The target was cytochrome c from an Anaerolineales bacterium, possibly a single domain of the protein.

Target sequence: MEALVIVDEVVTFDAWAAEQQALAAIQTPEGLGKQLATANGCTGCHSITSSPLPSAPTWFGLFGSQVELADGSVVTADEAFIKESILDPKAKEVKGYSPTIMPPYELSDEEIANITAFIASLK

Starting antibody Fv, with heavy (H:) and light (L:) chains each numbered sequentially and target residues left unprefixed: VH: QVQLQQSGAELVRPGTSVKISCKASGYTFSKSWVGWVKQRPGHGLEWIGDILPGFGVINYNEKFKGKATLTADTSSSTAYMQLSSLTSEDSAVYFCATKYKYNSYWGQGTTLTVSS VL: DIQMTQSSSSFSVSLGDRTTITCKASEDILGFLAWFQQKPGNAPRLLISGAVLLGTGVPSRFSGSGSGKDYTLSITSLQTEDVATYYCQQLALPPRTFGGGTKLEIK

Predicted complex (target, then binder):
């Protein structure tokens, strides 16, 4: 019993520590952004990998990249661009994608920063 | 309170079509994906596709393209799945489901029996 | 398509035991994974979203962990109402594939 108690205590501590690390990861900007993307259904249209979906631009490698708009201009996909796309999807139409299929969202500046942190992590 | 209410059980002949309804209440139907899932007796869950009702975006599992057609009517908050060219392999329970915020909500299921 | 593999189709457990169920994705799904519980005659019930987030009203004896391709559902202190079939589902890319399911039975 003594050896089993020691093993149980080590296993219990390791499981507890892993749970604490998982909970802490949720509370980072990136983790909160992932939860927001899930709650708002963003990955139904936006790929999070290099494999594109026809519905919307992939988020993989998006942050900091050059994005061609439907009018032929090129912009950097920075935080301001992502914020505008979330709040007013029709303001800057990405070439090859219709903004009319993306709902406008009412997200706070903090929530947008969190989603942006998640998108930036996809590289 | 989020609720998904599906149409009742269907007994149909092979080669016909059926349309299953999923009426939603208690949330913003037009901005939330409605997914459809097949479950045959003794088998697991199989994702058919999903639809974003107000915006006309549909994703299909390639296995179900040509078999399933997803539509939605935002004025009645109802999603539909039409299954065509029915065979005995289409006999199953079919679920609609939605993800709203951090939760998943499911209809009660619609049993389809395809019998000659 | 991303394939989801649950390594055991069924196993027997004793009441009060700790049980783990595993799920492996064919590609990195970045924690976009949900766990569901299904009892016969019922629709599936969400237990865990985002690999780790406990669903509303789900007992704290359920927990989720994992990253990349490898994910685990843990049930501490198994109770009679936990006898069910458990499914993982990836939500990273369409098609939103399910694992094959793991049925828990009481010894």
């Amino acid at each position: 019993m003594e050896a089993l108690v020691i093993v149980d205590e080590v296993v219990t501590f390791d499981a507890w520590a892993a749970e604490q690390q998982a909970l802490a990861a949720i509370q980072t900007p990136e983790g909160l952004g992932k939860q927001l993307a899930t709650a708002n259904g963003c990955t139904g249209c936006h790929s999070i990998t290099s494999s594109p979906l026809p519905s919307a631009p992939t988020w993989f490698g998006l942050f900091g990249s050059q994005v061609e708009l439907a009018d032929g201009s090129v912009v950097t996909a920075d935080e301001a661009f992502i914020k505008e796309s979330i709040l007013d999807p029709k303001a800057k139409e990405v070439k090859g994608y219709s903004p009319t299929i993306m709902p406008p969202y009412e997200l706070s500046d903090e929530e947008i920063a969190n989603i942006t942190a998640f998108i930036a992590s996809l590289k | 309170q989020v609720q998904l209410q599906q149409s009742g059980a269907e007994l149909v002949r092979p080669g016909t079509s059926v349309k299953i309804s999923c009426k939603a209440s208690g949330y913003t139907f037009s901005k939330s994906w409605v997914g459809w899932v097949k479950q045959r007796p003794g088998h697991g869950l199989e994702w058919i596709g999903d639809i974003l009702p107000g915006f006309g975006v549909i994703n299909y599992n390639e296995k179900f393209k040509g078999k399933a057609t997803l539509t939605a009517d935002t004025s009645s908050s109802t999603a539909y799945m039409q299954l065509s060219s029915l065979t005995s392999e289409d006999s199953a329970v079919y679920f609609c489901a939605t993800k709203y915020k951090y939760n998943s909500y499911w209809g009660q299921g619609t049993t389809l029996t395809v019998s000659s | 398509d991303i394939q989801m593999t649950q390594s055991s189709s069924s196993f027997s457990v004793s009441l009060g035991d700790r049980t783990t169920i595993t799920c492996k994705a064919s590609e990195d799904i970045l924690g976009f994974l949900a766990w569901f519980q299904q009892k016969p005659g019922n629709a599936p019930r969400l237990l865990i979203s985002g690999a780790v987030l406990l669903g509303t009203g789900v007992p704290s004896r359920f927990s989720g962990s994992g990253s990349g391709k490898d994910y685990t559902l843990s049930i501490t202190s198994l109770q009679t109402e936990d006898v069910a079939t458990y499914y993982c589902q990836q939500l990273a890319l369409p098609p939103r594939t399910f694992g094959g399911g793991t049925k828990l039975e009481i010894k």

All structures and binding effects were computed, not measured.

Step 1 changed H:Tyr102 to Ser, a substitution predicted to be strongly affinity-reducing. In CDR-H3, the tyrosine had packed against helical Gln35 and Ala39, whereas the variant could not be placed reliably on the target. Serine was probably too small and polar to cover that surface. The starting design remained the baseline.

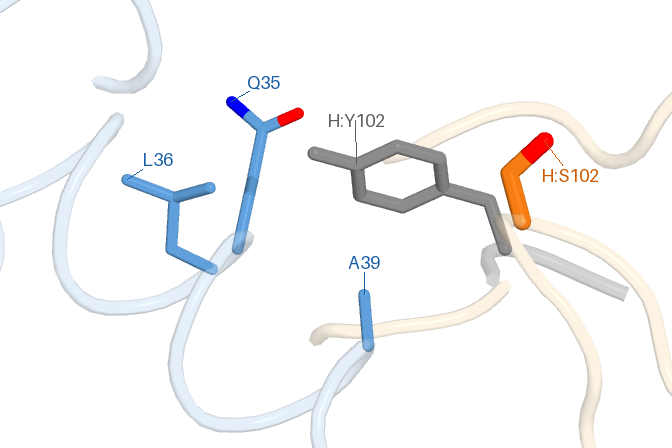
H:Tyr102 to Ser near Gln35, Leu36 and Ala39, with the old side chain gray, the new one orange and target residues blue. Dashes in these pictures mark polar contacts in a single prediction; the text goes by what most predictions agree on, which may be fewer bonds.

Step 2 combined H:Val57 to Ile, H:Ser104 to Tyr and L:Arg96 to Trp. Predicted binding strength was far below the baseline, and the set was dropped. H:Val57 had touched Cys45 and Ile101, L:Arg96 had hydrogen-bonded to the Thr43 backbone, and H:Ser104 had made no consistent contact. Losing the arginine's bond or adding bulk could have mattered, but no dependable complex emerged to tell.

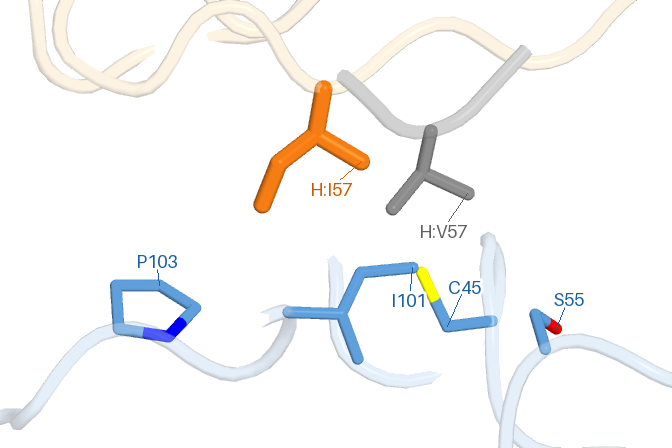
H:Val57 to Ile near Cys45, Ile101 and Pro103.

In step 3, H:Leu52 to Tyr, H:Val57 to Leu and L:Leu30 to Arg together greatly weakened modelled binding and were discarded. The original residues had made nonpolar contacts with Pro103, with Cys45 and Ile101, and with Ile48, respectively. The variant's position was uncertain, and blame could not be assigned from this step alone.

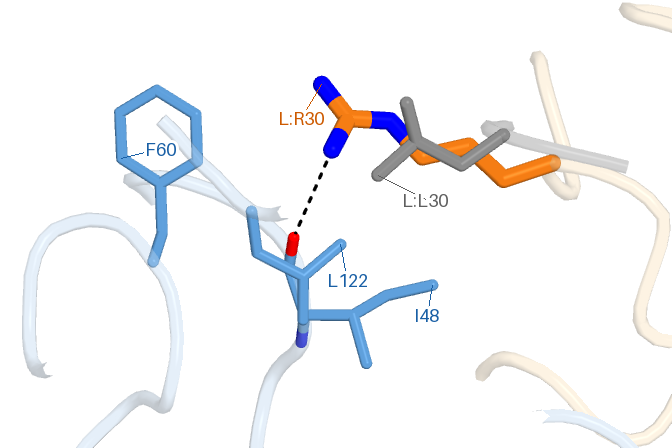
L:Leu30 to Arg near Ile48, Phe60 and Leu122.

Following L:Leu91 to Val in step 4, predicted binding was essentially unaltered, and leucine stayed. Both versions of this CDR-L3 residue hydrogen-bonded to Thr43 through their own backbone, so shortening the side chain apparently cost nothing.

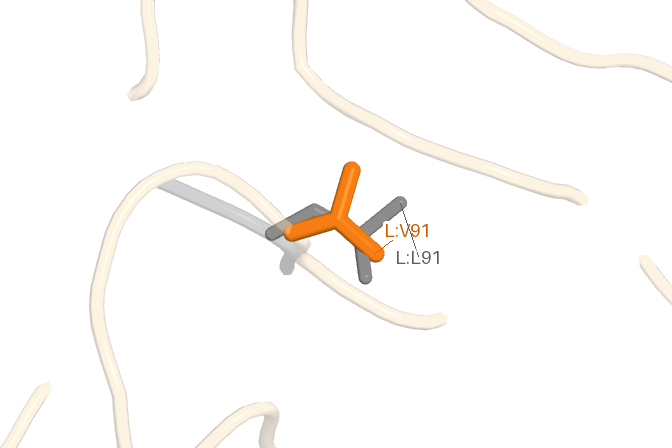
L:Leu91 to Val, with no target residue close enough to be drawn.

Step 5 tested H:Leu52 to Tyr alone, and the prediction classed it as strongly affinity-reducing. The CDR-H2 leucine had rested against Pro103 in a target loop; with tyrosine, no trustworthy arrangement was found. The larger, rigid ring may not have fitted there. This substitution, which was rejected, would have been enough to account for step 3.

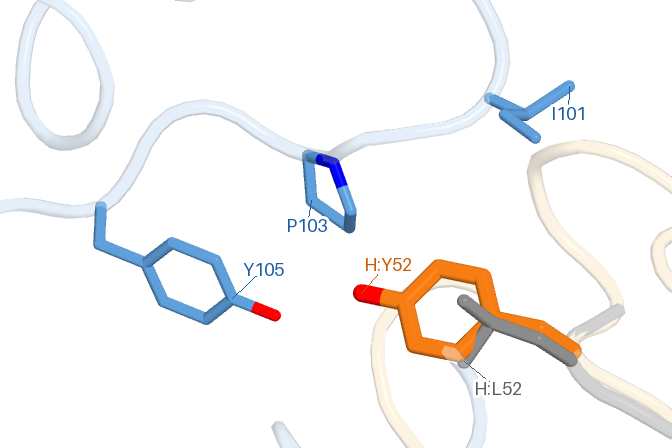
H:Leu52 to Tyr, laid onto the earlier design's pose, near Ile101, Pro103 and Tyr105.

Step 6 made H:Lys101 to Phe, L:Gly31 to Glu and L:Ala92 to His. Computed binding strength fell far below the baseline, and none was kept. H:Lys101 had only grazed Ala39, as L:Gly31 had Lys34, and L:Ala92 had Thr43 and Ile48. Those faint contacts did not explain the loss of a well-defined complex, although the two small residues may have left little room for growth.

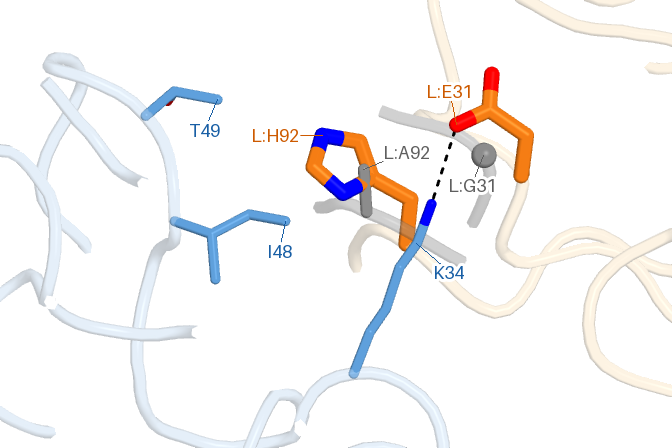
L:Ala92 to His and L:Gly31 to Glu near Lys34, Ile48 and Thr49.

In step 7, L:Leu93 to Arg strengthened predicted binding and entered the baseline. The CDR-L3 leucine had simply packed against Ser47. Arginine hydrogen-bonded to Ser47 and Ser51 and to the backbone of Ser51 and Pro52, while lying against Ser51 and Leu53. Its long side chain and hydrogen-donating tip seemed well suited to a loop rich in hydroxyls and carbonyls. Elsewhere, L:Phe32 gained contact with Ala37 and Thr38, and the L:Gly50 backbone bonded to Gln35.

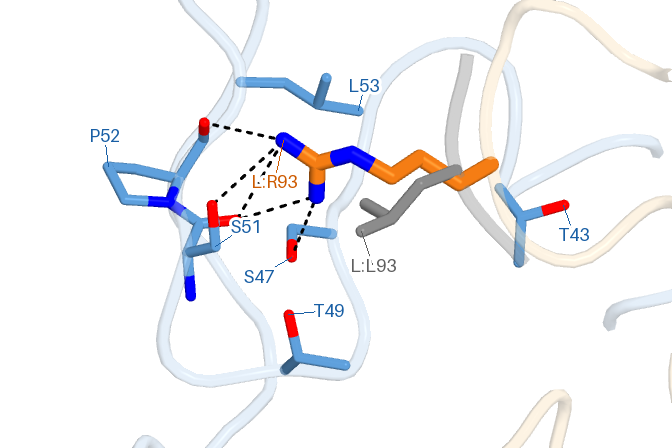
L:Leu93 to Arg near Ser47, Ser51, Pro52 and Leu53.

Following H:Leu52 to Phe, H:Phe55 to Ile and L:Phe32 to Tyr in step 8, predicted binding was sharply reduced, and the baseline stood. H:Leu52 had met Pro103, H:Phe55 had covered Ile101 through Pro104, and L:Phe32 had sat among Lys34, Ala37, Thr38, Thr43, Ile48 and Phe118. The variant had no reliable placement. A ring at H:52 echoed step 5, but the other substitutions could also have contributed.

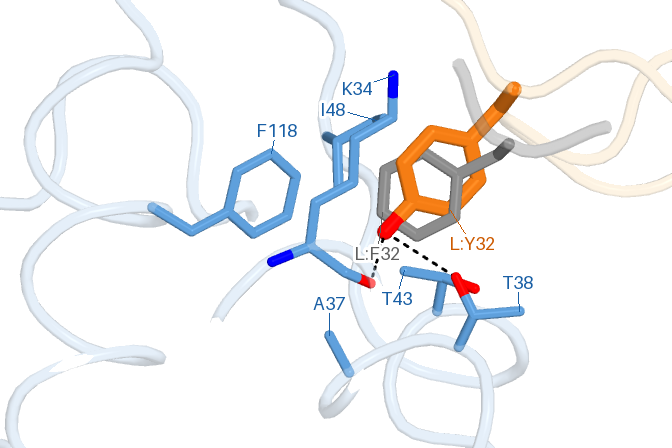
L:Phe32 to Tyr near Lys34, Ala37, Thr38, Thr43, Ile48 and Phe118.

Step 9 joined H:Phe55 to Tyr, H:Lys99 to Arg and H:Tyr102 to Leu, a set predicted to be affinity-enhancing and carried forward whole. H:Tyr55 preserved the packing along Ile101 through Pro104. H:Arg99 only brushed Thr38, where lysine had brushed Thr38 and Ala39. H:Leu102 kept Gln35 and Ala39 and added Thr38, suggesting that a sizeable nonpolar side chain could serve there without a ring. L:Pro94 gained contact with Leu53, while the L:Gly50 bond to Gln35 disappeared. No single substitution could be credited.

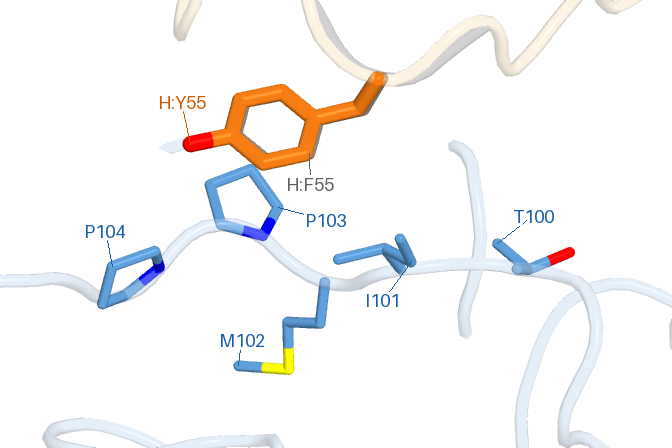
H:Phe55 to Tyr near Ile101, Met102, Pro103 and Pro104.

Step 10 changed L:Leu91 to Tyr. Binding strength was predicted to exceed the baseline, and the variant replaced it. Tyrosine kept the backbone bond to Thr43 and also packed against and hydrogen-bonded to Thr38. A ring tipped with a hydroxyl evidently reached a partner that neither leucine nor valine had engaged. H:Arg99 also settled against Thr38, while H:Leu102 lost Gln35.

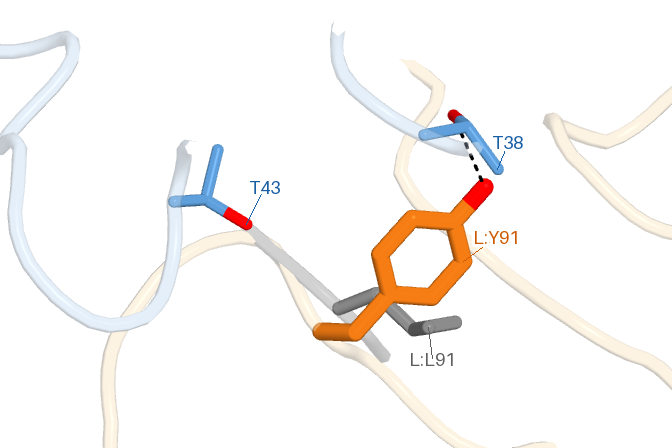
L:Leu91 to Tyr near Thr38 and Thr43.

In step 11, H:Arg99 to Met left modelled binding about where it was, so arginine was retained. Both side chains packed against Thr38, which suggested that this CDR-H3 contact relied on a long, flexible chain more than on positive charge.

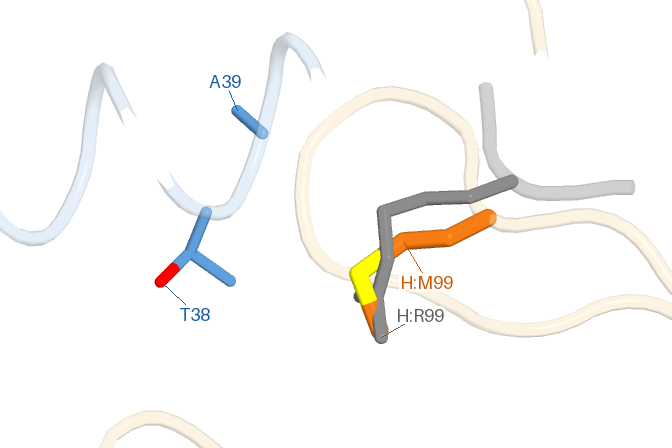
H:Arg99 to Met near Thr38 and Ala39.

Following H:Leu102 to Arg, L:Phe32 to His and L:Leu53 to Phe in step 12, computed binding was greatly reduced, and the set was rejected. H:Leu102 had touched Thr38 and Ala39, L:Phe32 had filled its site beside Ile48 and Phe118, and L:Leu53 had met Ile26 and Gln35. No credible complex remained. Added polarity at the first two positions was a plausible cause, though it was not isolated.

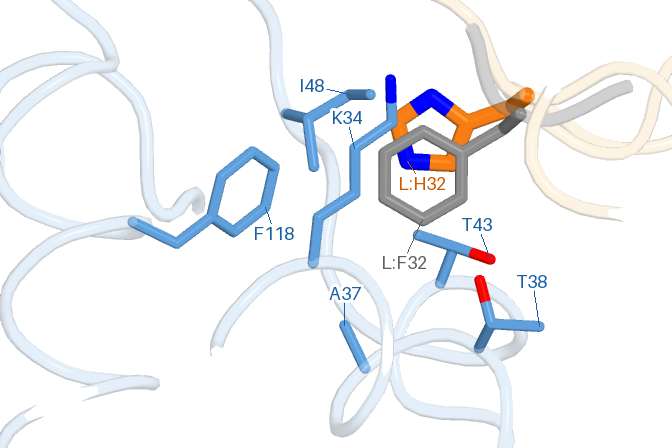
L:Phe32 to His, laid onto the earlier design's pose, near Lys34, Thr43, Ile48 and Phe118.

Step 13 changed L:Arg93 to Gln, which was classed as affinity-reducing in the prediction and not adopted. Arginine's hydrogen bonds and packing across Ser47, Ser51, Pro52 and Leu53 gave way to no lasting contact. Since glutamine can also donate hydrogen bonds, polarity alone seemed insufficient; arginine's reach and charged tip probably mattered.

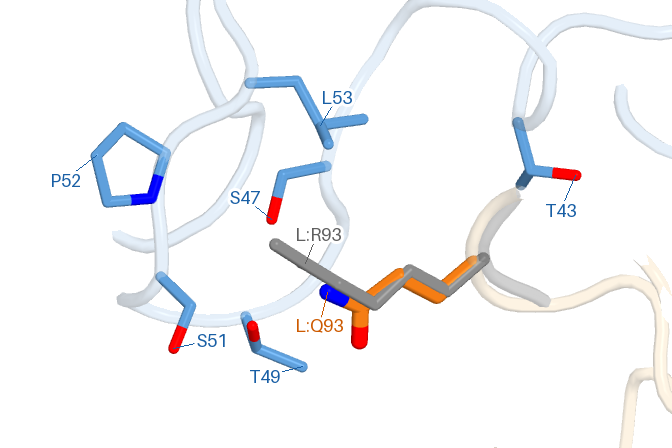
L:Arg93 to Gln near Ser47, Ser51, Pro52 and Leu53.

Step 14 changed L:Leu30 to Val, and expected binding strength was level with the baseline, which kept leucine. In CDR-L1, valine preserved the backbone bond to Lys34 and the packing against Ile48. It also touched Phe118, and H:Leu102 regained Gln35, but these additions brought no clear benefit. Either aliphatic residue appeared adequate.

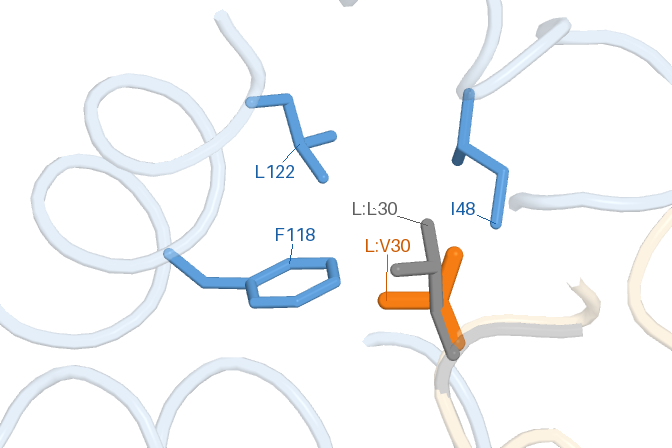
L:Leu30 to Val near Ile48, Phe118 and Leu122.

In step 15, L:Phe32 to Asp severely weakened predicted binding and was discarded. The CDR-L1 ring had packed against Lys34, Ala37, Thr43, Ile48 and Phe118, while the aspartate variant had no settled position. A short, charged group was probably a poor filler for this largely nonpolar site, even with Lys34 nearby. The tyrosine and histidine variants were consistent with a preference for a nonpolar ring, though both had carried other substitutions.

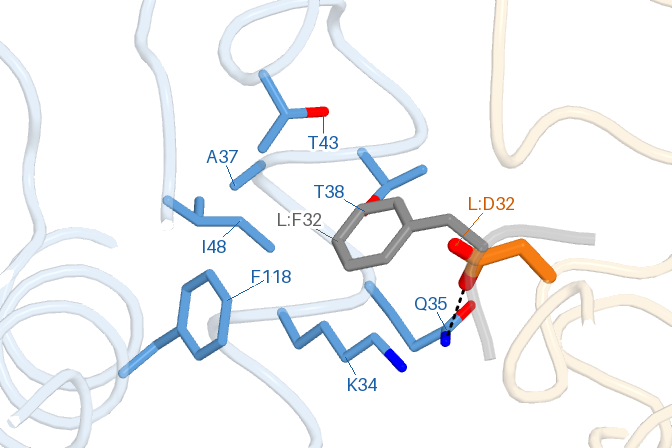
L:Phe32 to Asp near Lys34, Ala37, Thr43, Ile48 and Phe118.

Following L:Leu53 to Ile in step 16, modelled binding was effectively unchanged, and leucine stayed. The CDR-L2 isoleucine kept Gln35 but lost Ile26, so the Ile26 contact seemed to contribute little.

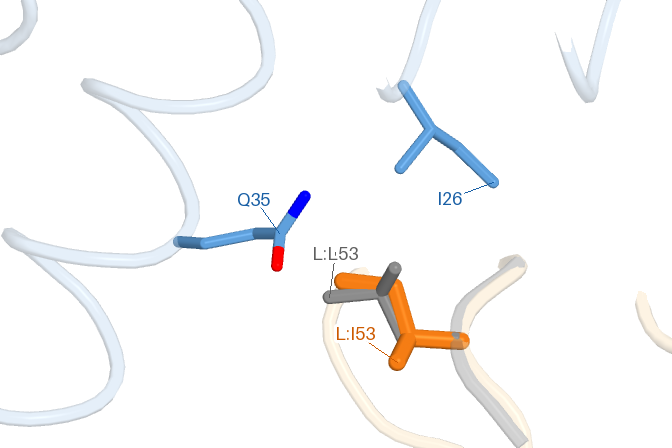
L:Leu53 to Ile near Ile26 and Gln35.

Step 17 combined H:Val57 to Ser, H:Arg99 to Tyr and L:Pro94 to Gly, a set predicted to be strongly affinity-reducing and not kept. The original residues had packed against Cys45 and Ile101, against Thr38, and against Gly44 and Leu53, respectively. The variant could not be positioned with confidence. Lost nonpolar surface, a ring at H:99 or a looser CDR-L3 could each have been responsible.

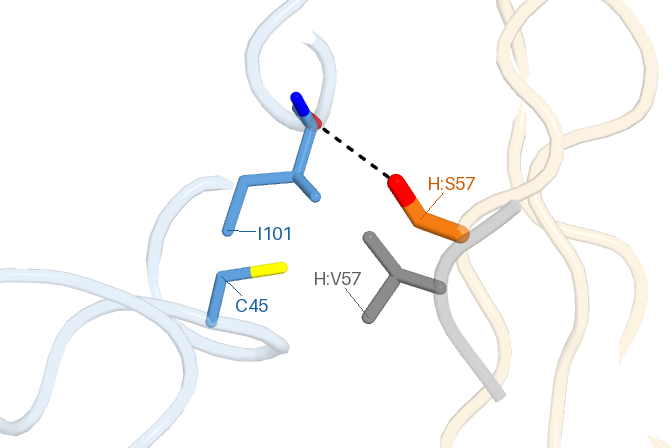
H:Val57 to Ser near Cys45 and Ile101.

The best design overall was the baseline reached in step 10, carrying H:Phe55 to Tyr, H:Lys99 to Arg, H:Tyr102 to Leu, L:Leu91 to Tyr and L:Leu93 to Arg. It was predicted to bind far better than the starting design, with a confidently modelled interface.

Final sequence: VH: QVQLQQSGAELVRPGTSVKISCKASGYTFSKSWVGWVKQRPGHGLEWIGDILPGYGVINYNEKFKGKATLTADTSSSTAYMQLSSLTSEDSAVYFCATRYKLNSYWGQGTTLTVSS VL: DIQMTQSSSSFSVSLGDRTTITCKASEDILGFLAWFQQKPGNAPRLLISGAVLLGTGVPSRFSGSGSGKDYTLSITSLQTEDVATYYCQQYARPPRTFGGGTKLEIK

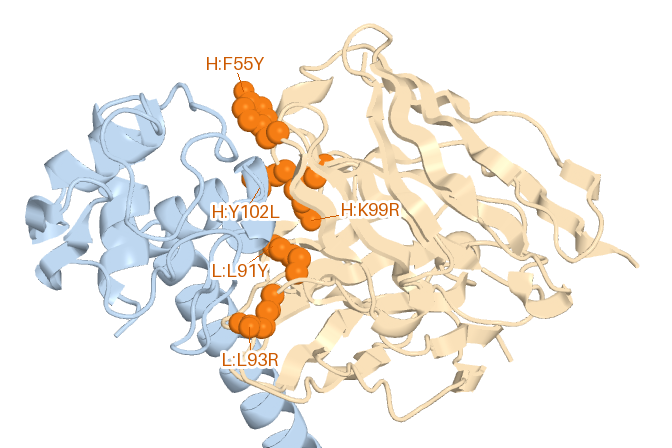
The whole final complex, with the target pale blue, the binder pale orange and side chains that differ from the start as orange spheres.

Overall, the predictions favored close nonpolar packing supplemented by well-placed hydrogen bonds. The clearest preferences were arginine at L:93 for the loop from Ser47 to Leu53, tyrosine at L:91 for Thr38, and phenylalanine at L:32 for the site beside Ile48 and Phe118. On the helix bearing Thr38 and Ala39, they favored a sizeable hydrophobic residue at H:102 and accepted arginine or methionine at H:99. The loop from Ile101 to Pro104 was covered by leucine at H:52 and an aromatic ring at H:55, while L:30 and L:53 tolerated similar aliphatic replacements.

H:Lys31, H:Trp33 and H:Asn59 hydrogen-bonded to the backbone of Pro104, Gly41 and Gly44, respectively, but were never varied. H:Val57, L:Pro94 and L:Arg96 were changed only in unfavorable combinations, so their individual needs remained uncertain. The predictions argued against serine at H:102, tyrosine at H:52, aspartate at L:32 and glutamine at L:93, and suggested caution in enlarging small residues that lay close to the target.